User: Which surface of the target does this nanobody cover?

Advisor: A mostly helical one, formed by the beginning, middle and end of the chain. The target is a DNA-directed DNA polymerase from Candidatus Thermokryptus mobilis, possibly just one domain of it. All structures and effects here are computed, and no experiment confirms them.

User: The target sequence is: MILTMLTRYFTMLWKLYELKKVESDPKKLANSLQISQYHIKEYLYHLSKFKEAEIKNAFKYLIEADELIKTSPVDEKVVLSQMIYKIIAGGV

The starting nanobody is: QVQLVESGGGSVQAGGSLRLSCAASGSNISGLGTGWYRQAPGKQRELVAAILGDGRTEYADFVKGRFTISRDNAKNTVYLQMNSLKPEDTAVYYCKALFIPPGGSPEVFLYWGQGTQVTVSS

Modelled complex:
């Protein structure tokens, strides 16, 4: 659940980061991402707070957590908590 | 709309103490996790401390027991108690929180506060 929700969040931020290179109209951005006009404003605000490297690092942490859960006899709760910690800490 | 507001910054002499607050509105602070980070002029942002939804805490190495992060769910606030302050602790302190917004689909967002200035004089 949480891994999927975070992956969706950062995927949307990444898609928007790329689309903004060629489109500035929030209505067109929302249509391209197939999200509502209310949600595009929130995603644009969140995107303005990230550097590109921070989004890429978040994907790294998401992939690492998914691999540990799938390949190791680890407590999933502990792995997800450390992943959340790394995302909050912010990678630069 | 979810907002985080930092407060409690100010000027203090070396050896002094300050308590920073990160008050949330529009969602519960207990969410998935809340962290404090800082940025001094000309420096990169760095994590100071974090408290996760399950209550686990983490601290940066430079904290060395001087700072304590805590959460008061009734006041919807995360605190950073800073003791034995040093001039090198001078920075703008920001909170970040990972929330699921109320009344919506099962989405999660990372939010930032505006920052609060801490200045420690020698």
């Amino acid at each position: 659940m949480i891994l999927t929700m975070l992956t969706r969040y950062f995927t949307m931020l990444w898609k928007l980061y790329e689309l903004k290179k060629v489109e500035s109209d929030p209505k067109k951005l929302a249509n391209s991402l197939q999200i509502s006009q209310y949600h595009i404003k929130e995603y644009l605000y969140h995107l303005s707070k990230f550097k590109e490297a921070e989004i890429k690092n978040a994907f790294k942490y998401l992939i690492e957590a998914d691999e540990l859960i799938k390949t190791s006899p680890v407590d999933e709760k502990v792995v997800l908590s450390q992943m959340i910690y790394k995302i909050i800490a912010g990678g630069v | 709309q979810v907002q985080l507001v930092e407060s409690g910054g100010g000027s203090v002499q070396a050896g002094g103490s300050l308590r920073l607050s990160c008050a949330a509105s529009g969602s519960n602070i207990s969410g998935l996790g809340t962290g404090w980070y800082r940025q001094a002029p000309g420096k990169q942002r760095e994590l100071v401390a974090a408290i996760l939804g399950d209550g686990r805490t983490e601290y940066a190495d430079f904290v060395k027991g001087r700072f304590t992060i805590s959460r008061d769910n009734a006041k919807n606030t995360v605190y950073l108690q800073m003791n034995s302050l040093k001039p090198e602790d001078t920075a703008v302190y920001y909170c970040k929180a990972l929330f699921i917004p109320p009344g919506g689909s099962p989405e999660v967002f990372l939010y930032w506060g505006q920052g609060t200035q801490v200045t420690v004089s020698s």

Numbering is sequential along each chain, not by an antibody scheme. Each step alters the parent, the best design so far, and the starting one has no reliably modelled position on the target. Does L98Y+I100Y, in the binder's CDR3, weaken or strengthen its grip?

Advisor: It weakens the predicted grip. The variant has no dependable placement either, so contacts cannot explain why.

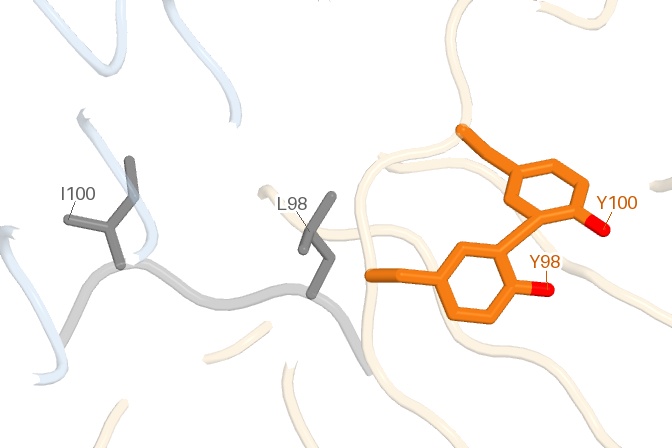
L98Y+I100Y, with the old binder laid onto the new pose and no target residue near enough to draw; close-ups show old side chains gray, new ones orange and target residues blue. Throughout, dashed lines are the polar contacts of just the one model drawn; the text counts only contacts that most of the models share.

User: Does L32H+G33N, in CDR1, bind more tightly or more loosely than the parent?

Advisor: More loosely, by prediction. The pair adds polarity and removes a flexible glycine, but its placement stays uncertain.

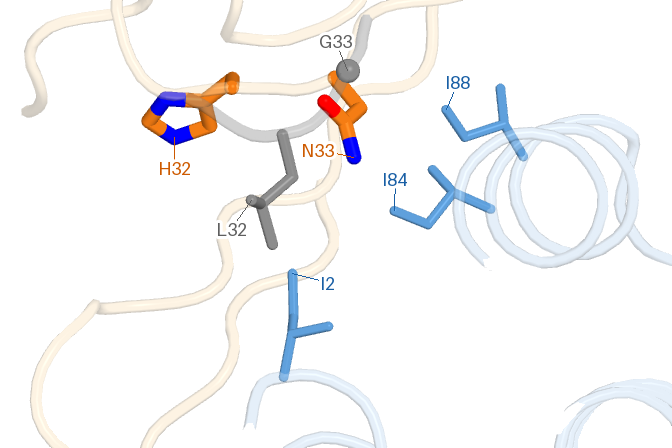
L32H+G33N with target I2, I84 and I88.

User: Tell me if L52E+E58D, in CDR2, compromises binding.

Advisor: Yes, predicted binding suffers, again without a settled position. Trading leucine for a charge may remove useful hydrophobic surface.

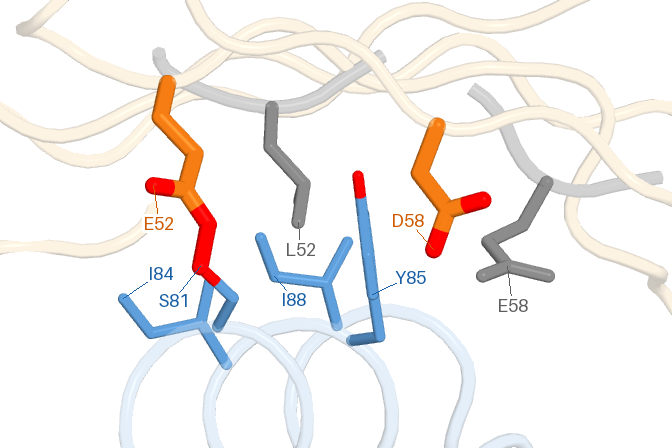
L52E+E58D with target S81, I84, Y85 and I88.

User: What does L32Y+G33N, in CDR1, do to the grip?

Advisor: It weakens it in the model, and placement remains unresolved. Both losing CDR1 pairs share G33N, which makes it a suspect without isolating it.

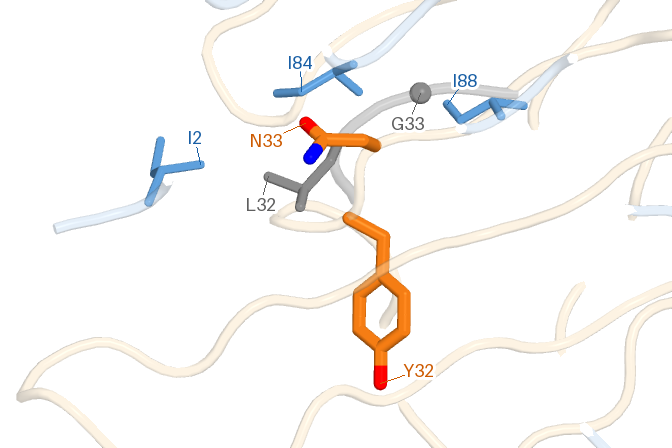
L32Y+G33N with target I2, I84 and I88.

User: Is T34S+F109L, spanning CDR1 and CDR3, tighter or looser?

Advisor: Neither; it is expected to bind about as well. Contacts do emerge: binder S34 grazes target I88, and L109 rests against target L6 and Y9. They bring no clear gain, so the parent stays.

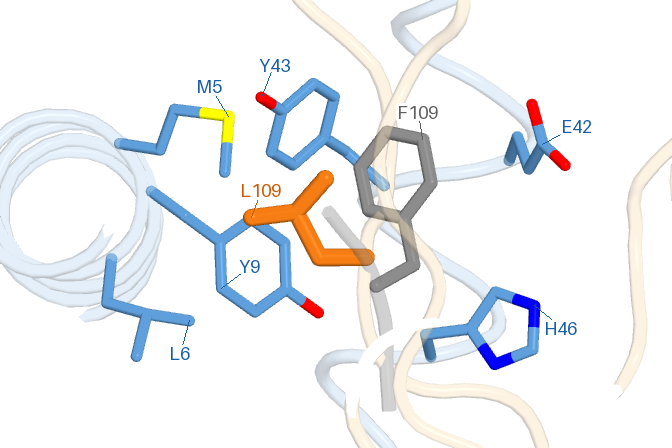
F109L with target M5, L6, Y9, E42, Y43 and H46.

User: Does L98A+P106L, in CDR3, compromise binding?

Advisor: Yes, as modelled. It shortens a hydrophobic side chain and loses proline's rigidity, but no trustworthy contacts show whether either matters.

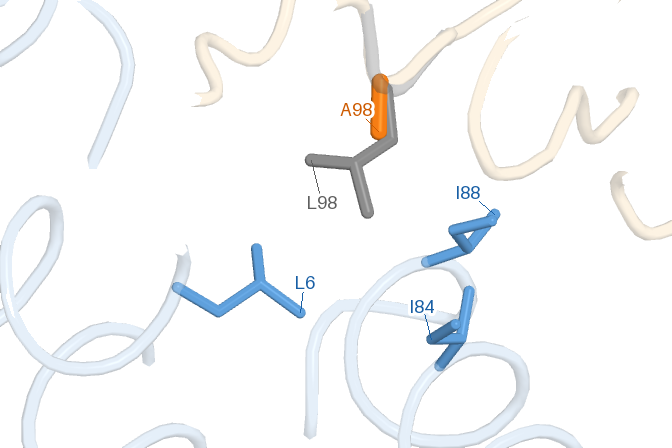
L98A with target L6, I84 and I88.

User: Does R56I+F109P, in CDR2 and CDR3, weaken or strengthen the grip?

Advisor: Neither; the predicted grip is essentially unchanged. With both designs poorly placed, that says little about either position.

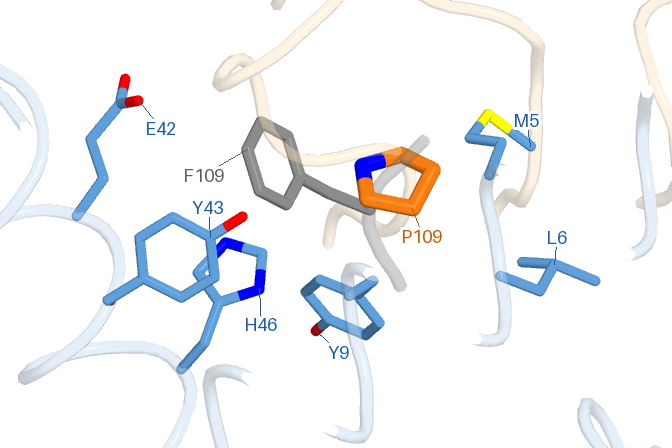
F109P with target M5, L6, Y9, E42, Y43 and H46.

User: Is A50D+F109L, in the same loops, tighter or looser than the parent?

Advisor: Looser, the model suggests, with no firm placement. F109L made little difference alongside T34S, so the added charge at 50 is the likelier cause.

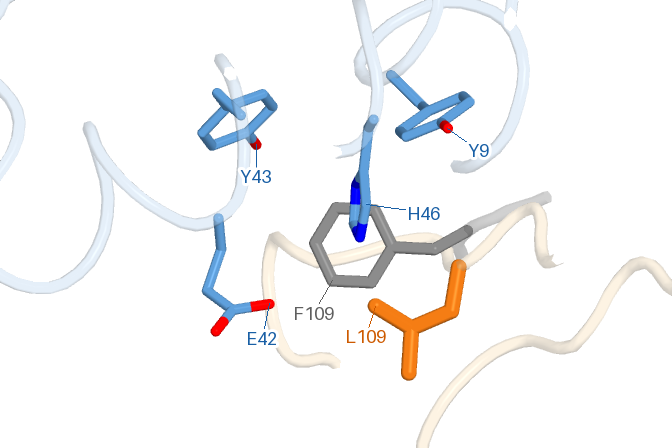
F109L with target Y9, E42, Y43 and H46.

User: Tell me if G35S+K96R, in CDR1 and CDR3, compromises binding.

Advisor: It doesn't; predicted binding is far stronger, and this becomes the parent. Binder S35 lies against target I88 and hydrogen-bonds to its backbone, while R96 brushes target F50, E54, I87, I88 and G90. Serine's hydroxyl plausibly anchors the binder at this helix end, though the replacements share the credit.

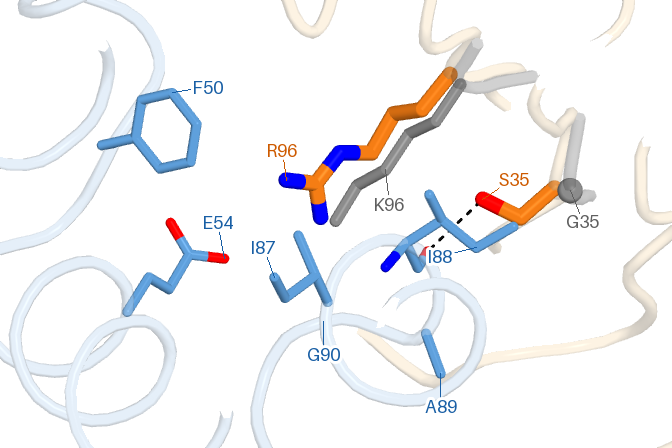
G35S+K96R with target F50, E54, I87, I88, A89 and G90.

User: Binder T34 now grazes target I88. L110 sits against target Y9 and F50, and its backbone hydrogen-bonds to Y9 and H46. What does T34S+L110T do to the grip?

Advisor: It weakens it greatly in the prediction, and the defined placement disappears. Threonine is probably too short and polar to replace leucine against those aromatic rings, although T34S may contribute.

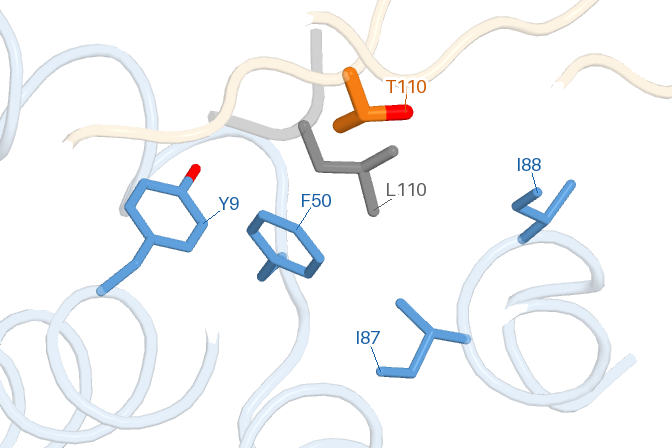
L110T with target Y9, F50, I87 and I88.

User: Binder S35 holds target I88, while I100 has no lasting contact. Is S35G+I100L tighter or looser?

Advisor: Much looser, by prediction, and no longer reliably placed. Glycine cannot supply serine's side-chain hydrogen bond, which fits an anchoring role, but I100L could also be harmful.

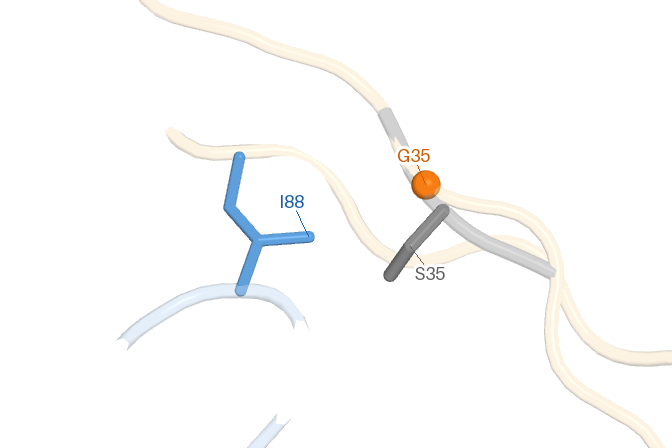
S35G with target I88.

User: Binder E58 lies against target Y85, and Y111 against target H46. Does E58Y+Y111F compromise binding?

Advisor: No, computed binding is intact. Both contacts persist, and Y58 hydrogen-bonds to target Q82. Binder L32 also reaches target I2, and D54 hydrogen-bonds to target S81. The hydroxyl at 111 seems dispensable, but the extra contacts yield no clear gain, and the parent stays.

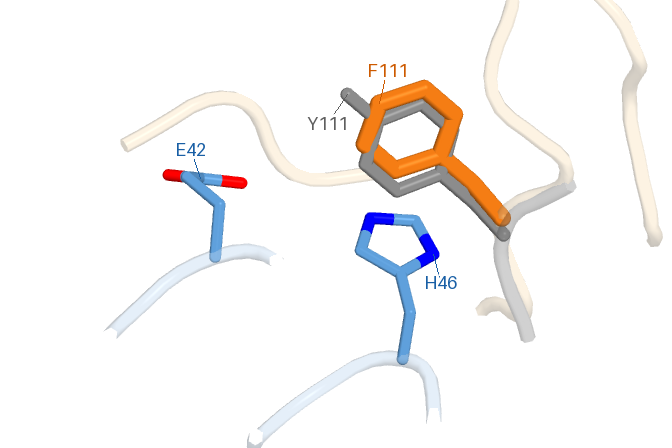
Y111F with target E42 and H46.

User: Binder G33 just brushes target I88, and Y111 still meets H46. Does G33E+Y111T weaken or strengthen the grip?

Advisor: It sharply weakens the modelled grip, leaving the position uncertain. Glutamate may put bulk and charge too near a hydrophobic patch, or threonine may be too short to cover H46.

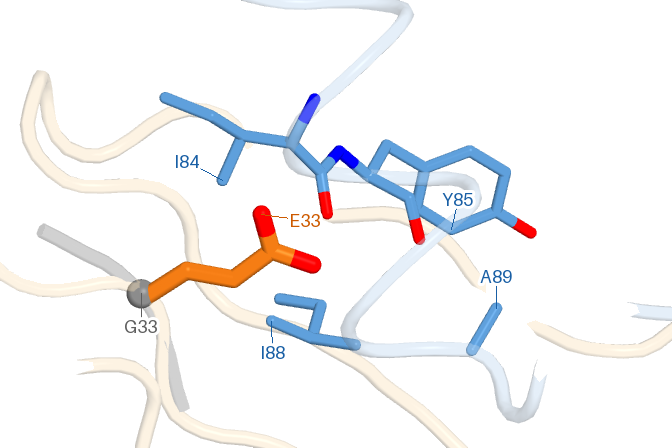
G33E, laid onto the earlier design's pose, with target I84, Y85, I88 and A89.

User: Binder P106 lightly touches target M5, and F109 nestles among target Y9, E42, Y43 and H46. Is P106H+F109Y tighter or looser?

Advisor: Far looser in the prediction, with no dependable placement. An added hydroxyl may not fit that crowded spot, or losing proline may unsettle the loop.

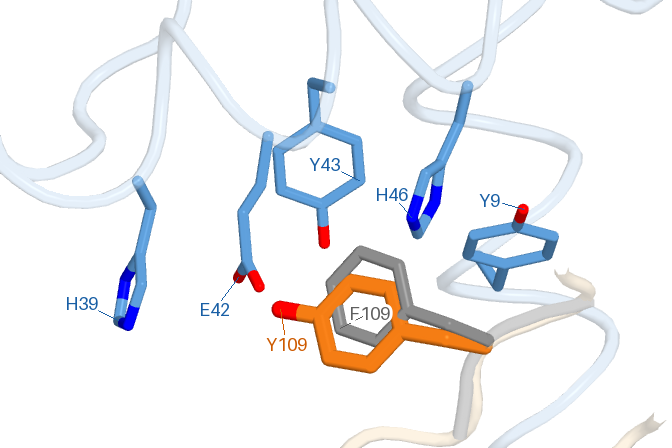
F109Y with target Y9, H39, E42, Y43 and H46.

User: Binder E58 contacts target Y85, and R96 skims the area around target E54 and I88. Tell me if E58F+R96N compromises binding.

Advisor: Yes, predicted binding falls. F58 keeps the Y85 contact, N96 hydrogen-bonds to the I88 backbone, and binder L32 gains target I2. Since tyrosine at 58 was tolerated, the likelier cost is losing arginine's reach and charge near the acidic E54.

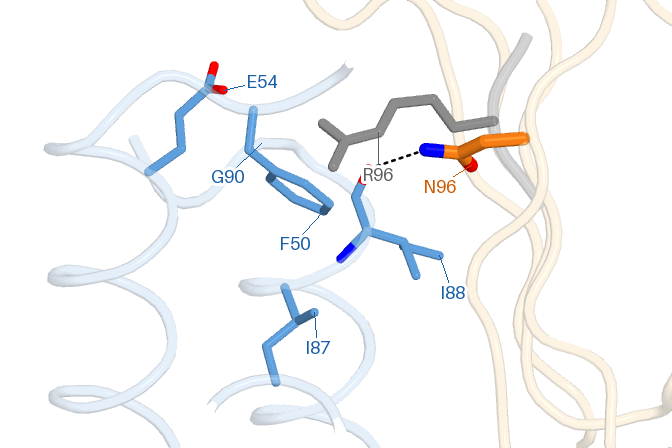
R96N with target F50, E54, I87, I88 and G90.

User: Binder S105 has no consistent partner, and Y111 rests on target H46. What does S105R+Y111Q do to the grip?

Advisor: It strengthens the predicted grip and becomes the parent. R105 lies against target H39, hydrogen-bonds to it and forms a salt bridge with target E42. Q111 keeps H46, and binder D54 hydrogen-bonds to target S81. Binder L98, L110 and W112 lose packing against target L6, Y9 and K49, respectively. Arginine's new polar contacts may outweigh those losses, though its effect is not isolated.

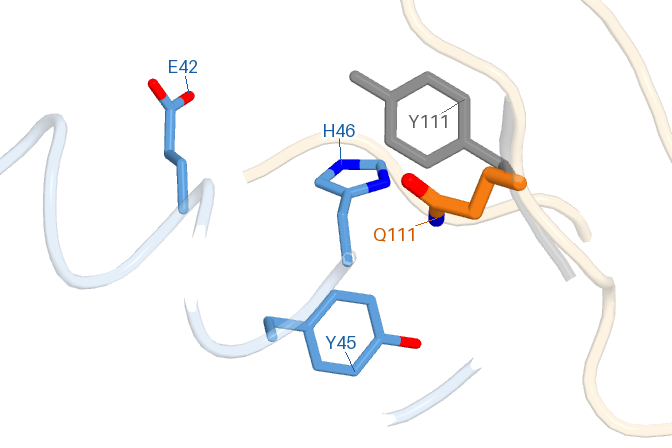
Y111Q with target E42, Y45 and H46.

User: Binder I29, in CDR1, makes no regular contact, while E58 touches target Y85. Is I29F+E58H tighter or looser?

Advisor: Neither; it is predicted to bind about as well, so the parent stays. F29 finds no partner and H58 keeps Y85. Binder L98 gains target I84, but Y37 and R105 lose packing on target A89 and H39, and R56 loses its hydrogen bond to target Q82. These shifts may roughly cancel.

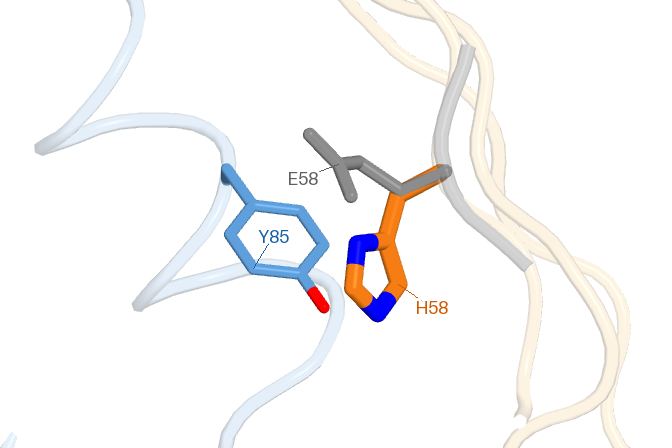
E58H with target Y85.

User: Binder I100 has no stable contact, and V108 sits against target I2, M5 and L6. Does I100L+V108I compromise binding?

Advisor: Yes, severely, in the model. L100 reaches target M5, I108 meets M5, L6 and Y9, and L98 regains L6. However, binder P106 loses a backbone hydrogen bond to target R8, and F109 leaves target Y9 and Y43. The larger isoleucine may displace the loop, but I100L has now appeared in two large losses and is also suspect.

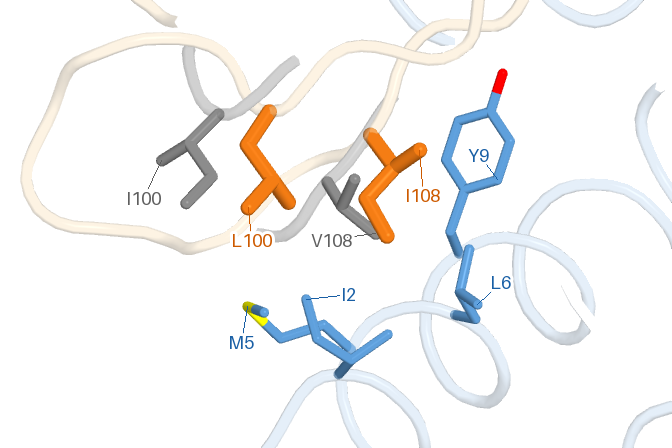
I100L+V108I with target I2, M5, L6 and Y9.

User: Binder E58 touches target Y85, and F109 contacts target Y9, E42, Y43 and H46. Does E58H+F109V weaken or strengthen the grip?

Advisor: It strengthens the computed grip and is carried forward. H58 keeps Y85, while V109 touches only Y9 and H46. Binder L52 gains target I84, and L98 shifts from target I88 to L6 and I84. Binder L47 loses Y85, and R56 its bond to Q82. Since E58H changed little alongside I29F, the compact valine may be letting the loop seat better, though it was never tried alone.

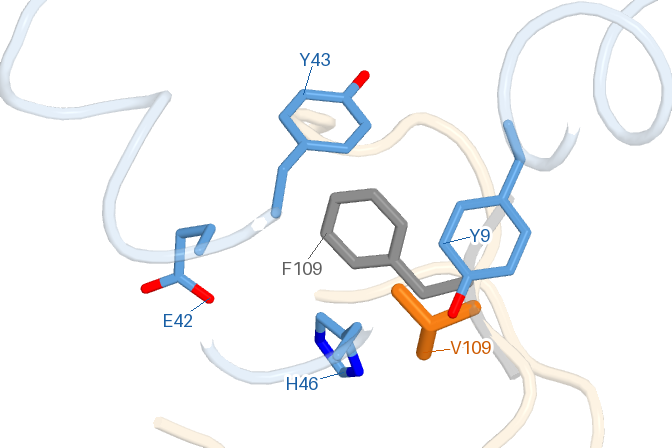
F109V with target Y9, E42, Y43 and H46.

User: Which design is best overall?

Advisor: The one carrying G35S+K96R+S105R+Y111Q+E58H+F109V. It has a confidently modelled interface and is predicted to bind far better than the start.

Its sequence is: QVQLVESGGGSVQAGGSLRLSCAASGSNISGLGTSWYRQAPGKQRELVAAILGDGRTHYADFVKGRFTISRDNAKNTVYLQMNSLKPEDTAVYYCRALFIPPGGRPEVVLQWGQGTQVTVSS

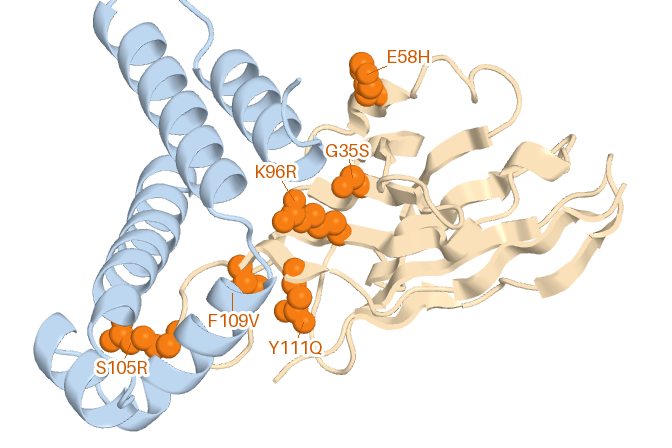
The whole final complex, with the target pale blue, the binder pale orange and side chains that differ from the start as orange spheres.

User: What does this target want from a binder?

Advisor: The predictions favor hydrophobic packing bordered by polar anchors. At the target's C-terminal end, that means a small hydrogen-bonding residue at binder 35: serine bonds to the I88 backbone, as does framework Y37. Binder A50, L52 and H58 cover target Y85, with 58 accepting several side chains.

In CDR3, they favor aliphatic residues: L98 against target L6 and I84, V108 against M5 and L6, V109 against Y9 and H46, and L110 against F50. Binder P106 lies on target Y9 and Y43, and Q111 on H46. Long charged side chains suit the border, where binder R96 pairs with target E54, E107 pairs with R8, and R105 rests on H39.

They argue against replacing binder G33 or P106, altering I100, shortening R96 or L110, adding acids at 50 or 52, and adding bulk at 108 or 109. Every replacement came in a pair, so these cautions about single positions remain inferences.